Mutating a minibinder against a bacterial DinB superfamily protein

The target is a bacterial DinB superfamily protein: MKQRATKTIILAEGDPEQKRAEILNYFHQTFDIDEKLYDTLKYDDTFYLRADRLRHPLIFYFGHTATFFINKLTIARVIEQRINPSYESMFAVGVDEMSWDDLDERHYNWPTRQQVKAYRDQARELVDGLIRKLPLSLPITWESPWWGIMMGIEHERIHLETSSVLIRQLPIDQVVQLPDWEICLENRGAAGQPAAAGGRGEGGAGQAEEPSALWLGQRVR

The starting minibinder is: MSFSEFLKLFTGDSDFEFNEEDLSEFIKEHIPEGEELSLDEQFDLAYEFLDEEFDKYPEYLRYFR

Co-folded model of the target and the binder:
Amino acid sequence: MKQRATKTIILAEGDPEQKRAEILNYFHQTFDIDEKLYDTLKYDDTFYLRADRLRHPLIFYFGHTATFFINKLTIARVIEQRINPSYESMFAVGVDEMSWDDLDERHYNWPTRQQVKAYRDQARELVDGLIRKLPLSLPITWESPWWGIMMGIEHERIHLETSSVLIRQLPIDQVVQLPDWEICLENRGAAGQPAAAGGRGEGGAGQAEEPSALWLGQRVR
Amino acid sequence: MSFSEFLKLFTGDSDFEFNEEDLSEFIKEHIPEGEELSLDEQFDLAYEFLDEEFDKYPEYLRYFR
């Protein structure tokens, strides 16, 4: 039986301002872990390799976890203006009406790693602002603007697992081992621990740890 | 919101459908009939279901948005 290494934040109860701080920390730690995962890709060109013929290259998923926030928040009418409509369409396309049968990939003009990182930073800053300013009451339900924020965070966390699988399928000379890679993913998924305001993350404290995401480190050695 | 409706939030506006037998059996096994799920419960069950389905049908990963 596979065990989840991460646990969702409790949305039903708690002090709203402690919950806000907890969500803020969870959000930024999720972004930090995801970008640390992508830092294992040794070359900019590695982002465009197709490790699995049934999946997009990693540049797609690198953009997708950020555009997902913007797309969900726009649908939920939490934000009125998109950051980059072109990216928000491009990084959502993977499973739409352009089926696998339309495989002329030569026409796909992916942005650079640096352009996507800059977009991710803009999305991160926008969502950070929303977490700090939106009214918060508990329970958080699908009727709350907060469901879109939580959906984006949990969606990115699921992609940590699927991106890790894809990275393990890359040629070994395309990836590097980060020194503390195996440890931090398991510490950050549990509910309940507020983080310091202002984006400073705390590693590890007080949460159950499960090792499933750490298995990636064995492959890249 | 039903569990089925919640799962659609992860696949967006695609025409993709999860295996109907698997979903029906998962709901029967994990969700008492008539029970309204909290958002916490929806996320926890979604993780469990998706993990099982991606193991069985790796091609579903294309449709995960």

All structures and binding effects here are computational predictions, with no experimental measurements behind them.

In silico, the first trial, L9F, should lower affinity for the target. Leucine 9, in the binder's first helix, rests against target W147 and M151, and with phenylalanine the complex cannot be modelled confidently. A rigid ring may fit that space poorly.

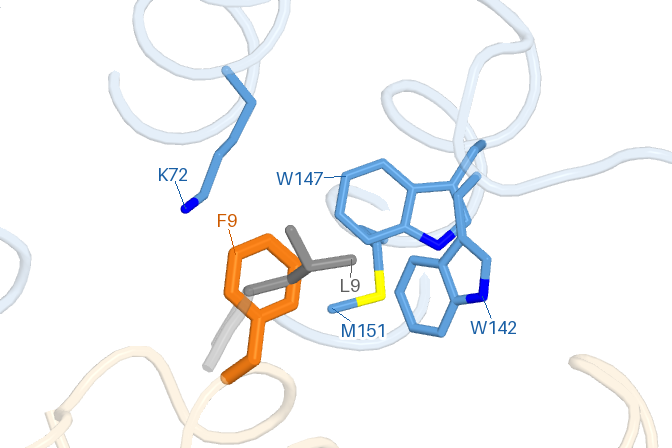
L9F beside target K72, W142, W147 and M151, with the old side chain gray, the new one orange and target residues blue. Each close-up shows one of several predicted models, with close polar atoms joined by dashes; the text goes by what most predictions agree on, which may be fewer bonds.

L9M, compared with the current lead (still the starting design), is predicted to reduce affinity. Methionine is also hydrophobic, yet its placement is uncertain too. Taken with L9F, this suggests that leucine's compact, branched shape matters beyond its greasiness.

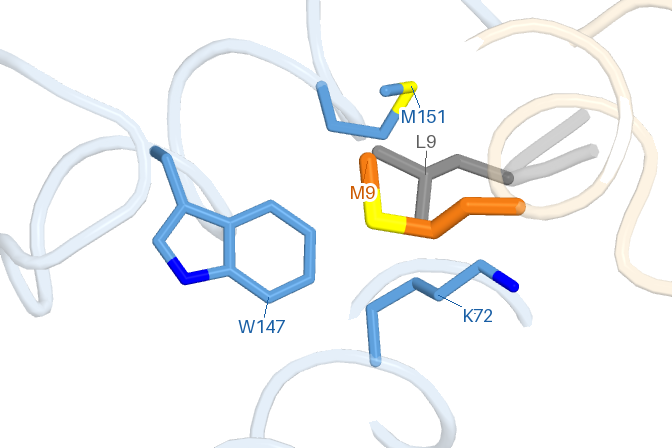
L9M laid onto the earlier pose, near target K72, W147 and M151.

For F6A with E48R, predicted affinity is compromised, and no reliable pose emerges. Binder F6 only grazes target M151, and binder E48 has no consistent partner, so the contacts explain little. Losing the ring might unsettle the binder's own core, but the two mutations cannot be separated.

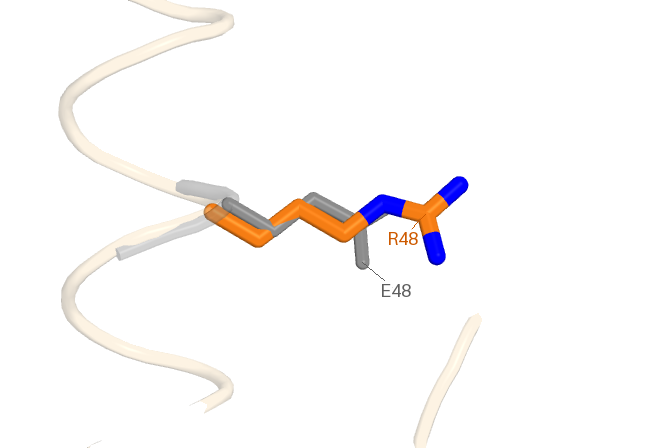
E48R laid onto the earlier pose, with no target residue close enough to draw.

In this binder, Y47F, E48W and F64N together are expected to reduce binding. Y47, in the third helix, hydrogen-bonds to target E154 and leans on I158, while F64, in the binder's tail, covers target H155, I158 and H159. The variant gives up a hydroxyl and a ring, adds bulk at position 48 and has no dependable pose. Any of the three could be responsible.

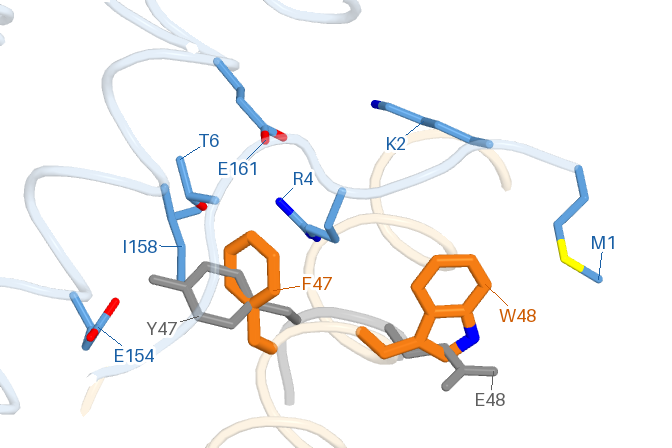
Y47F and E48W laid onto the earlier pose, with target residues including E154, I158 and E161.

Should F43D and R62I be made, modelled recognition of the target deteriorates, leaving the pose unresolved. Binder F43 lies against target L11, M150, M151 and E154, where aspartate would put a charge among nonpolar groups and beside another acid. That is a plausible cost, but R62I also replaces the side chain lying along target L54 and W100.

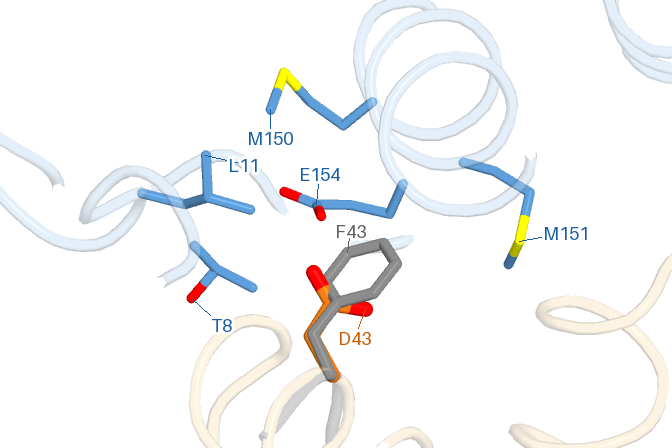
F43D laid onto the earlier pose, near target L11, M150, M151 and E154.

With F10Y and F43I present, the binder's hold is predicted to loosen. F10, in the first helix, meets target M151, H155 and I158. A hydroxyl may be hard to accommodate there, and isoleucine may cover less surface than F43 does. With both changed and no trustworthy pose, neither can be singled out.

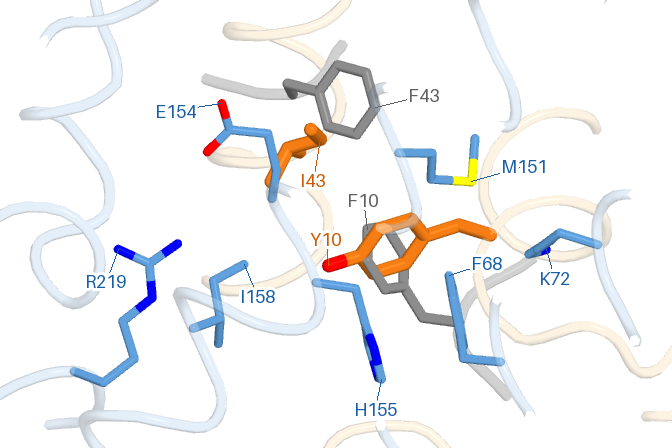
F10Y and F43I, with target residues including M151, E154, H155 and I158.

In silico, R65K should lower affinity. The binder's terminal arginine hydrogen-bonds to the backbone of target A92, and its own backbone bonds to target H155. Lysine keeps the charge but yields no convincing complex, so arginine's reach and multiple hydrogen-bond donors may be what count.

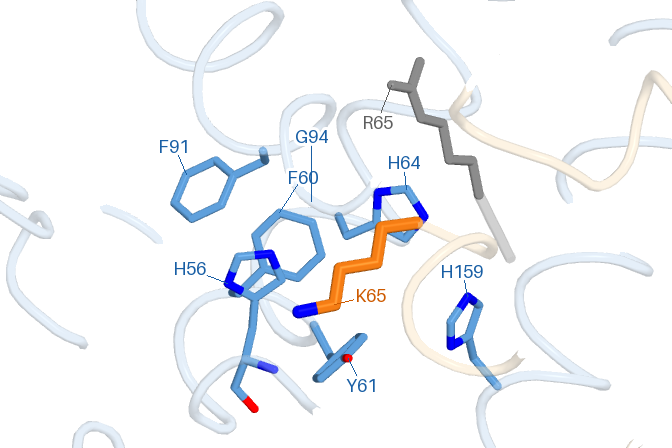
R65K laid onto the earlier pose, with target residues including F60, H64 and H159.

Relative to the current lead, D40Y is predicted to reduce affinity. D40, in the binder's third helix, nestles against target I10 and L11 and hydrogen-bonds to the backbone of L11 and A12. Tyrosine, for which no pose is secure, is probably unable to reproduce this short-range grip on the loop.

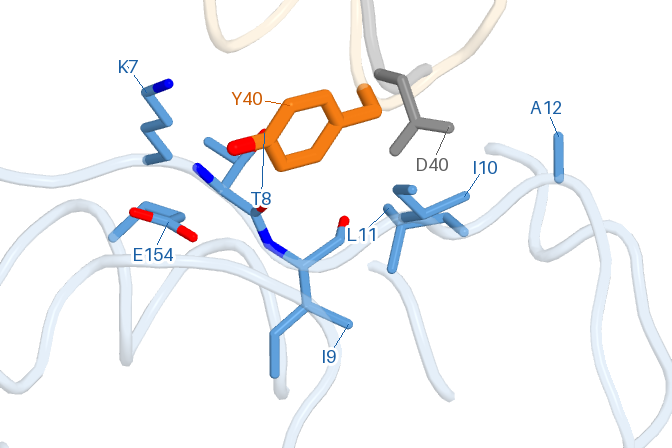
D40Y laid onto the earlier pose, beside target residues including I10, L11 and A12.

Predicted affinity for L61M is compromised. Leucine 61, in the binder's fourth helix, sits against target R55 and T162. The methionine variant cannot be placed with confidence, perhaps because a flexible chain fills this spot less snugly.

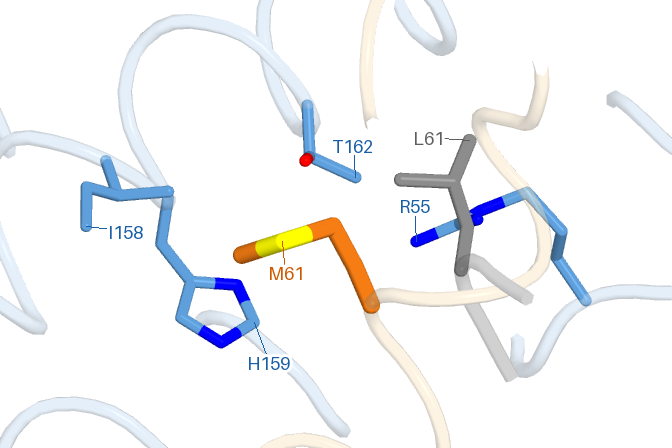
L61M near target R55, I158, H159 and T162.

In this binder, Y47E is predicted to boost binding, and the variant becomes the current lead. Position 47 gives up its contacts with target E154 and I158 and instead touches target R219, whose positive charge could suit glutamate. The pose also shifts: binder L9 trades target W147 for W142, binder F10 reaches target E154, and the backbone of binder R65 bonds to target H159. The gain may owe as much to this rearrangement as to the glutamate.

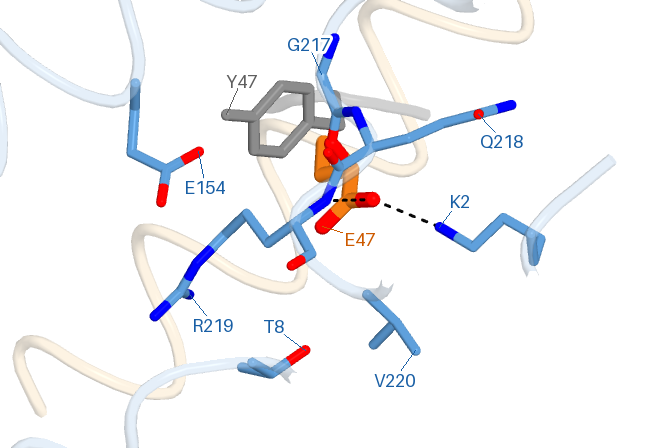
Y47E with target residues including E154 and R219.

Should D40E be added, recognition of the target is expected to deteriorate, with no well-defined pose. The charge is unchanged, but an extra methylene probably carries the carboxylate past its backbone partners at target L11 and A12. As with D40Y, aspartate's short length seems to matter.

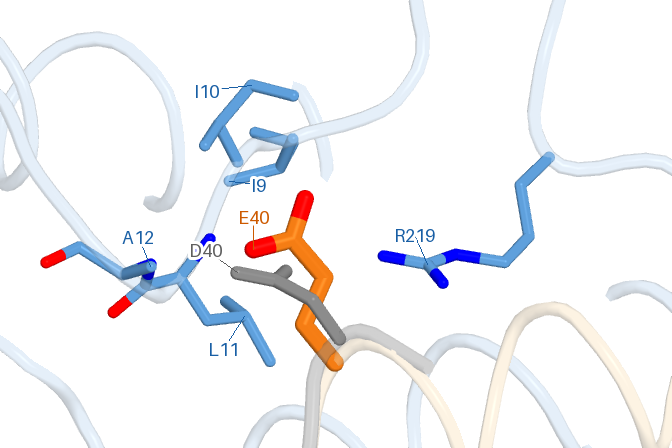
D40E laid onto the earlier pose, near target I9, I10, L11, A12 and R219.

With Q42L, A46G and E47Y in place, the predicted hold tightens greatly, and all three carry forward. The pose shifts again. The restored tyrosine recovers its hydrogen bonds to target E154 and its contact with I158, binder L9 regains target W147, and binder R65 meets target F60, while backbone bonds to target R55 and H159 disappear. This design differs from the start only by Q42L and A46G, so that pair accounts for its advantage over the start. Neither residue contacts the target consistently here, which suggests an indirect effect on the third helix.

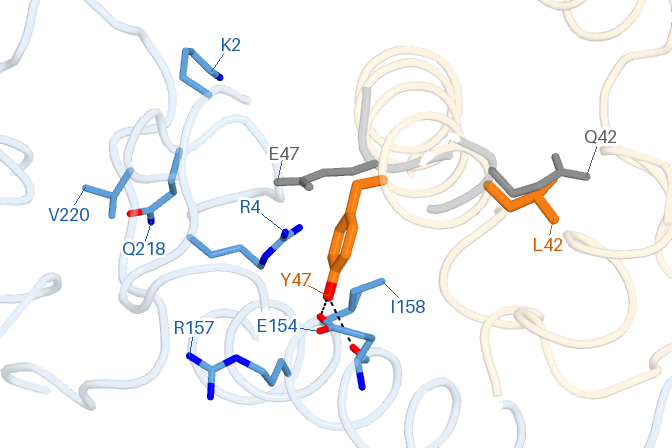
E47Y and Q42L, with target residues including E154, R157 and I158.

In silico, L39F with R65M should lower affinity sharply, and the pose becomes unreliable. In the current lead, binder L39 is surrounded by target L11, I140, T141, W142 and W147, where a ring might be crowded. Binder R65 hydrogen-bonds to the backbone of target A92 and V93, which methionine's side chain cannot do. That echoes R65K, although either mutation could drive the loss.

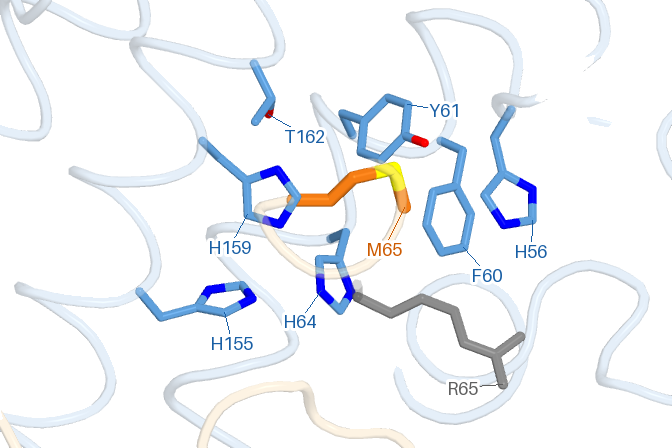
R65M laid onto the earlier pose, with target residues including F60, H64 and H155.

S2T and D13N, compared with the current lead, are predicted to enhance affinity, and both are kept. These are binder loop positions: D13 merely brushes target K72, and neither new residue has a lasting target contact. Binder L9 now reaches K72, while binder R65 leaves target F60. The contacts offer no clear explanation.

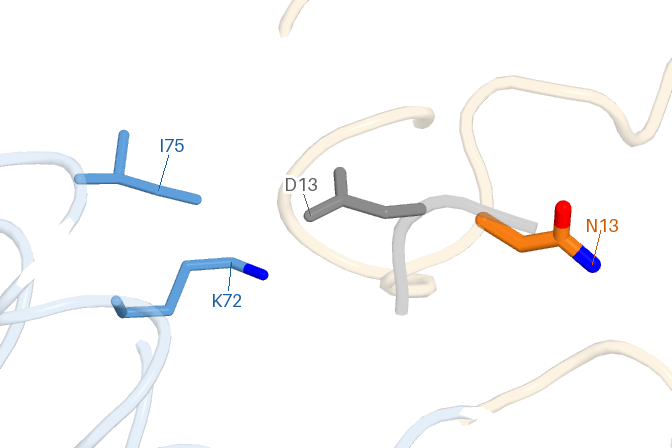
D13N near target K72 and I75.

For F10L with Y57H, predicted affinity is compromised. Leucine at binder position 10 keeps target H155 and I158 but loses M151 and E154, and binder position 57 stays clear of the target. As the pose shifts, binder L61 loses its packing against target R55, and the backbone of binder F64 bonds to that residue. Reduced coverage at position 10 is a likely cause, though Y57H may contribute.

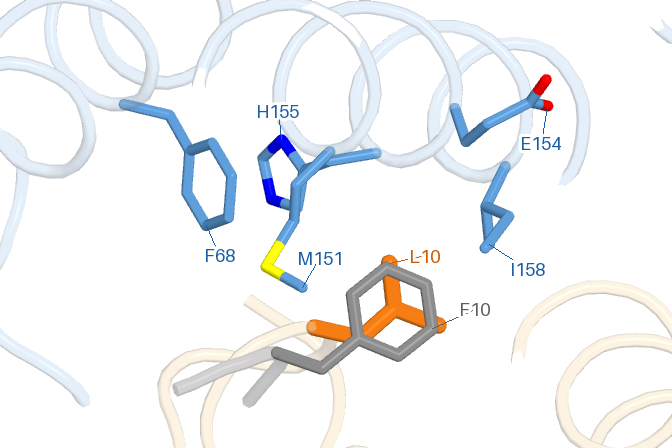
F10L near target F68, M151, E154, H155 and I158.

The best design overall carries S2T, D13N, Q42L and A46G, and is predicted to bind far better than the start, with a confidently modelled interface: MTFSEFLKLFTGNSDFEFNEEDLSEFIKEHIPEGEELSLDELFDLGYEFLDEEFDKYPEYLRYFR

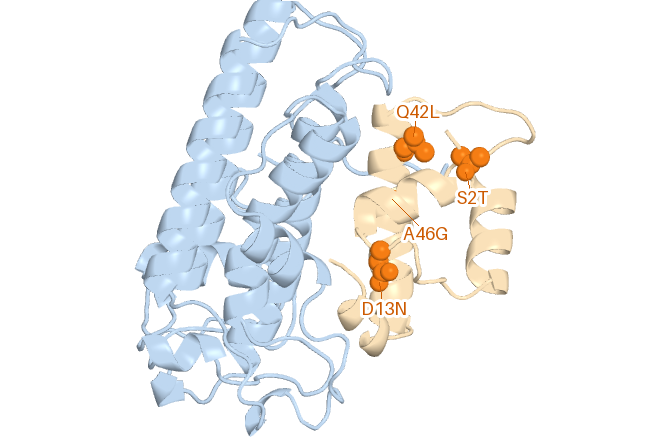
The final complex, with the target pale blue, the binder pale orange and side chains that differ from the start as orange spheres.

The predictions favor a binder that covers the target's nonpolar surface with closely fitted side chains. That means leucine at 9 against target W142, W147 and M151, leucine at 39 against target L11, I140 and the same tryptophans, and leucine at 61 against target R55 and T162. Binder F6 and L42 also reach target W142 in the final model. Phenylalanines at 10, 43 and 64 cover the target helix from M150 to H159, although they, like L39, were only changed alongside other residues.

Among polar positions, the models prefer a short aspartate at 40, bonded to the backbone of target L11 and A12 and salt-bridged to K7, and arginine at 65, even though only its backbone bonds persist in the final model. Tyrosine at 47 pairs with target E154 in the best design, but glutamate was preferred in the starting background. The changes to avoid are charge or reduced size at the phenylalanines, tentatively, and, more clearly, even conservative swaps at 9, 40, 61 and 65. The mutations that survive all lie at positions with little or no target contact at the start.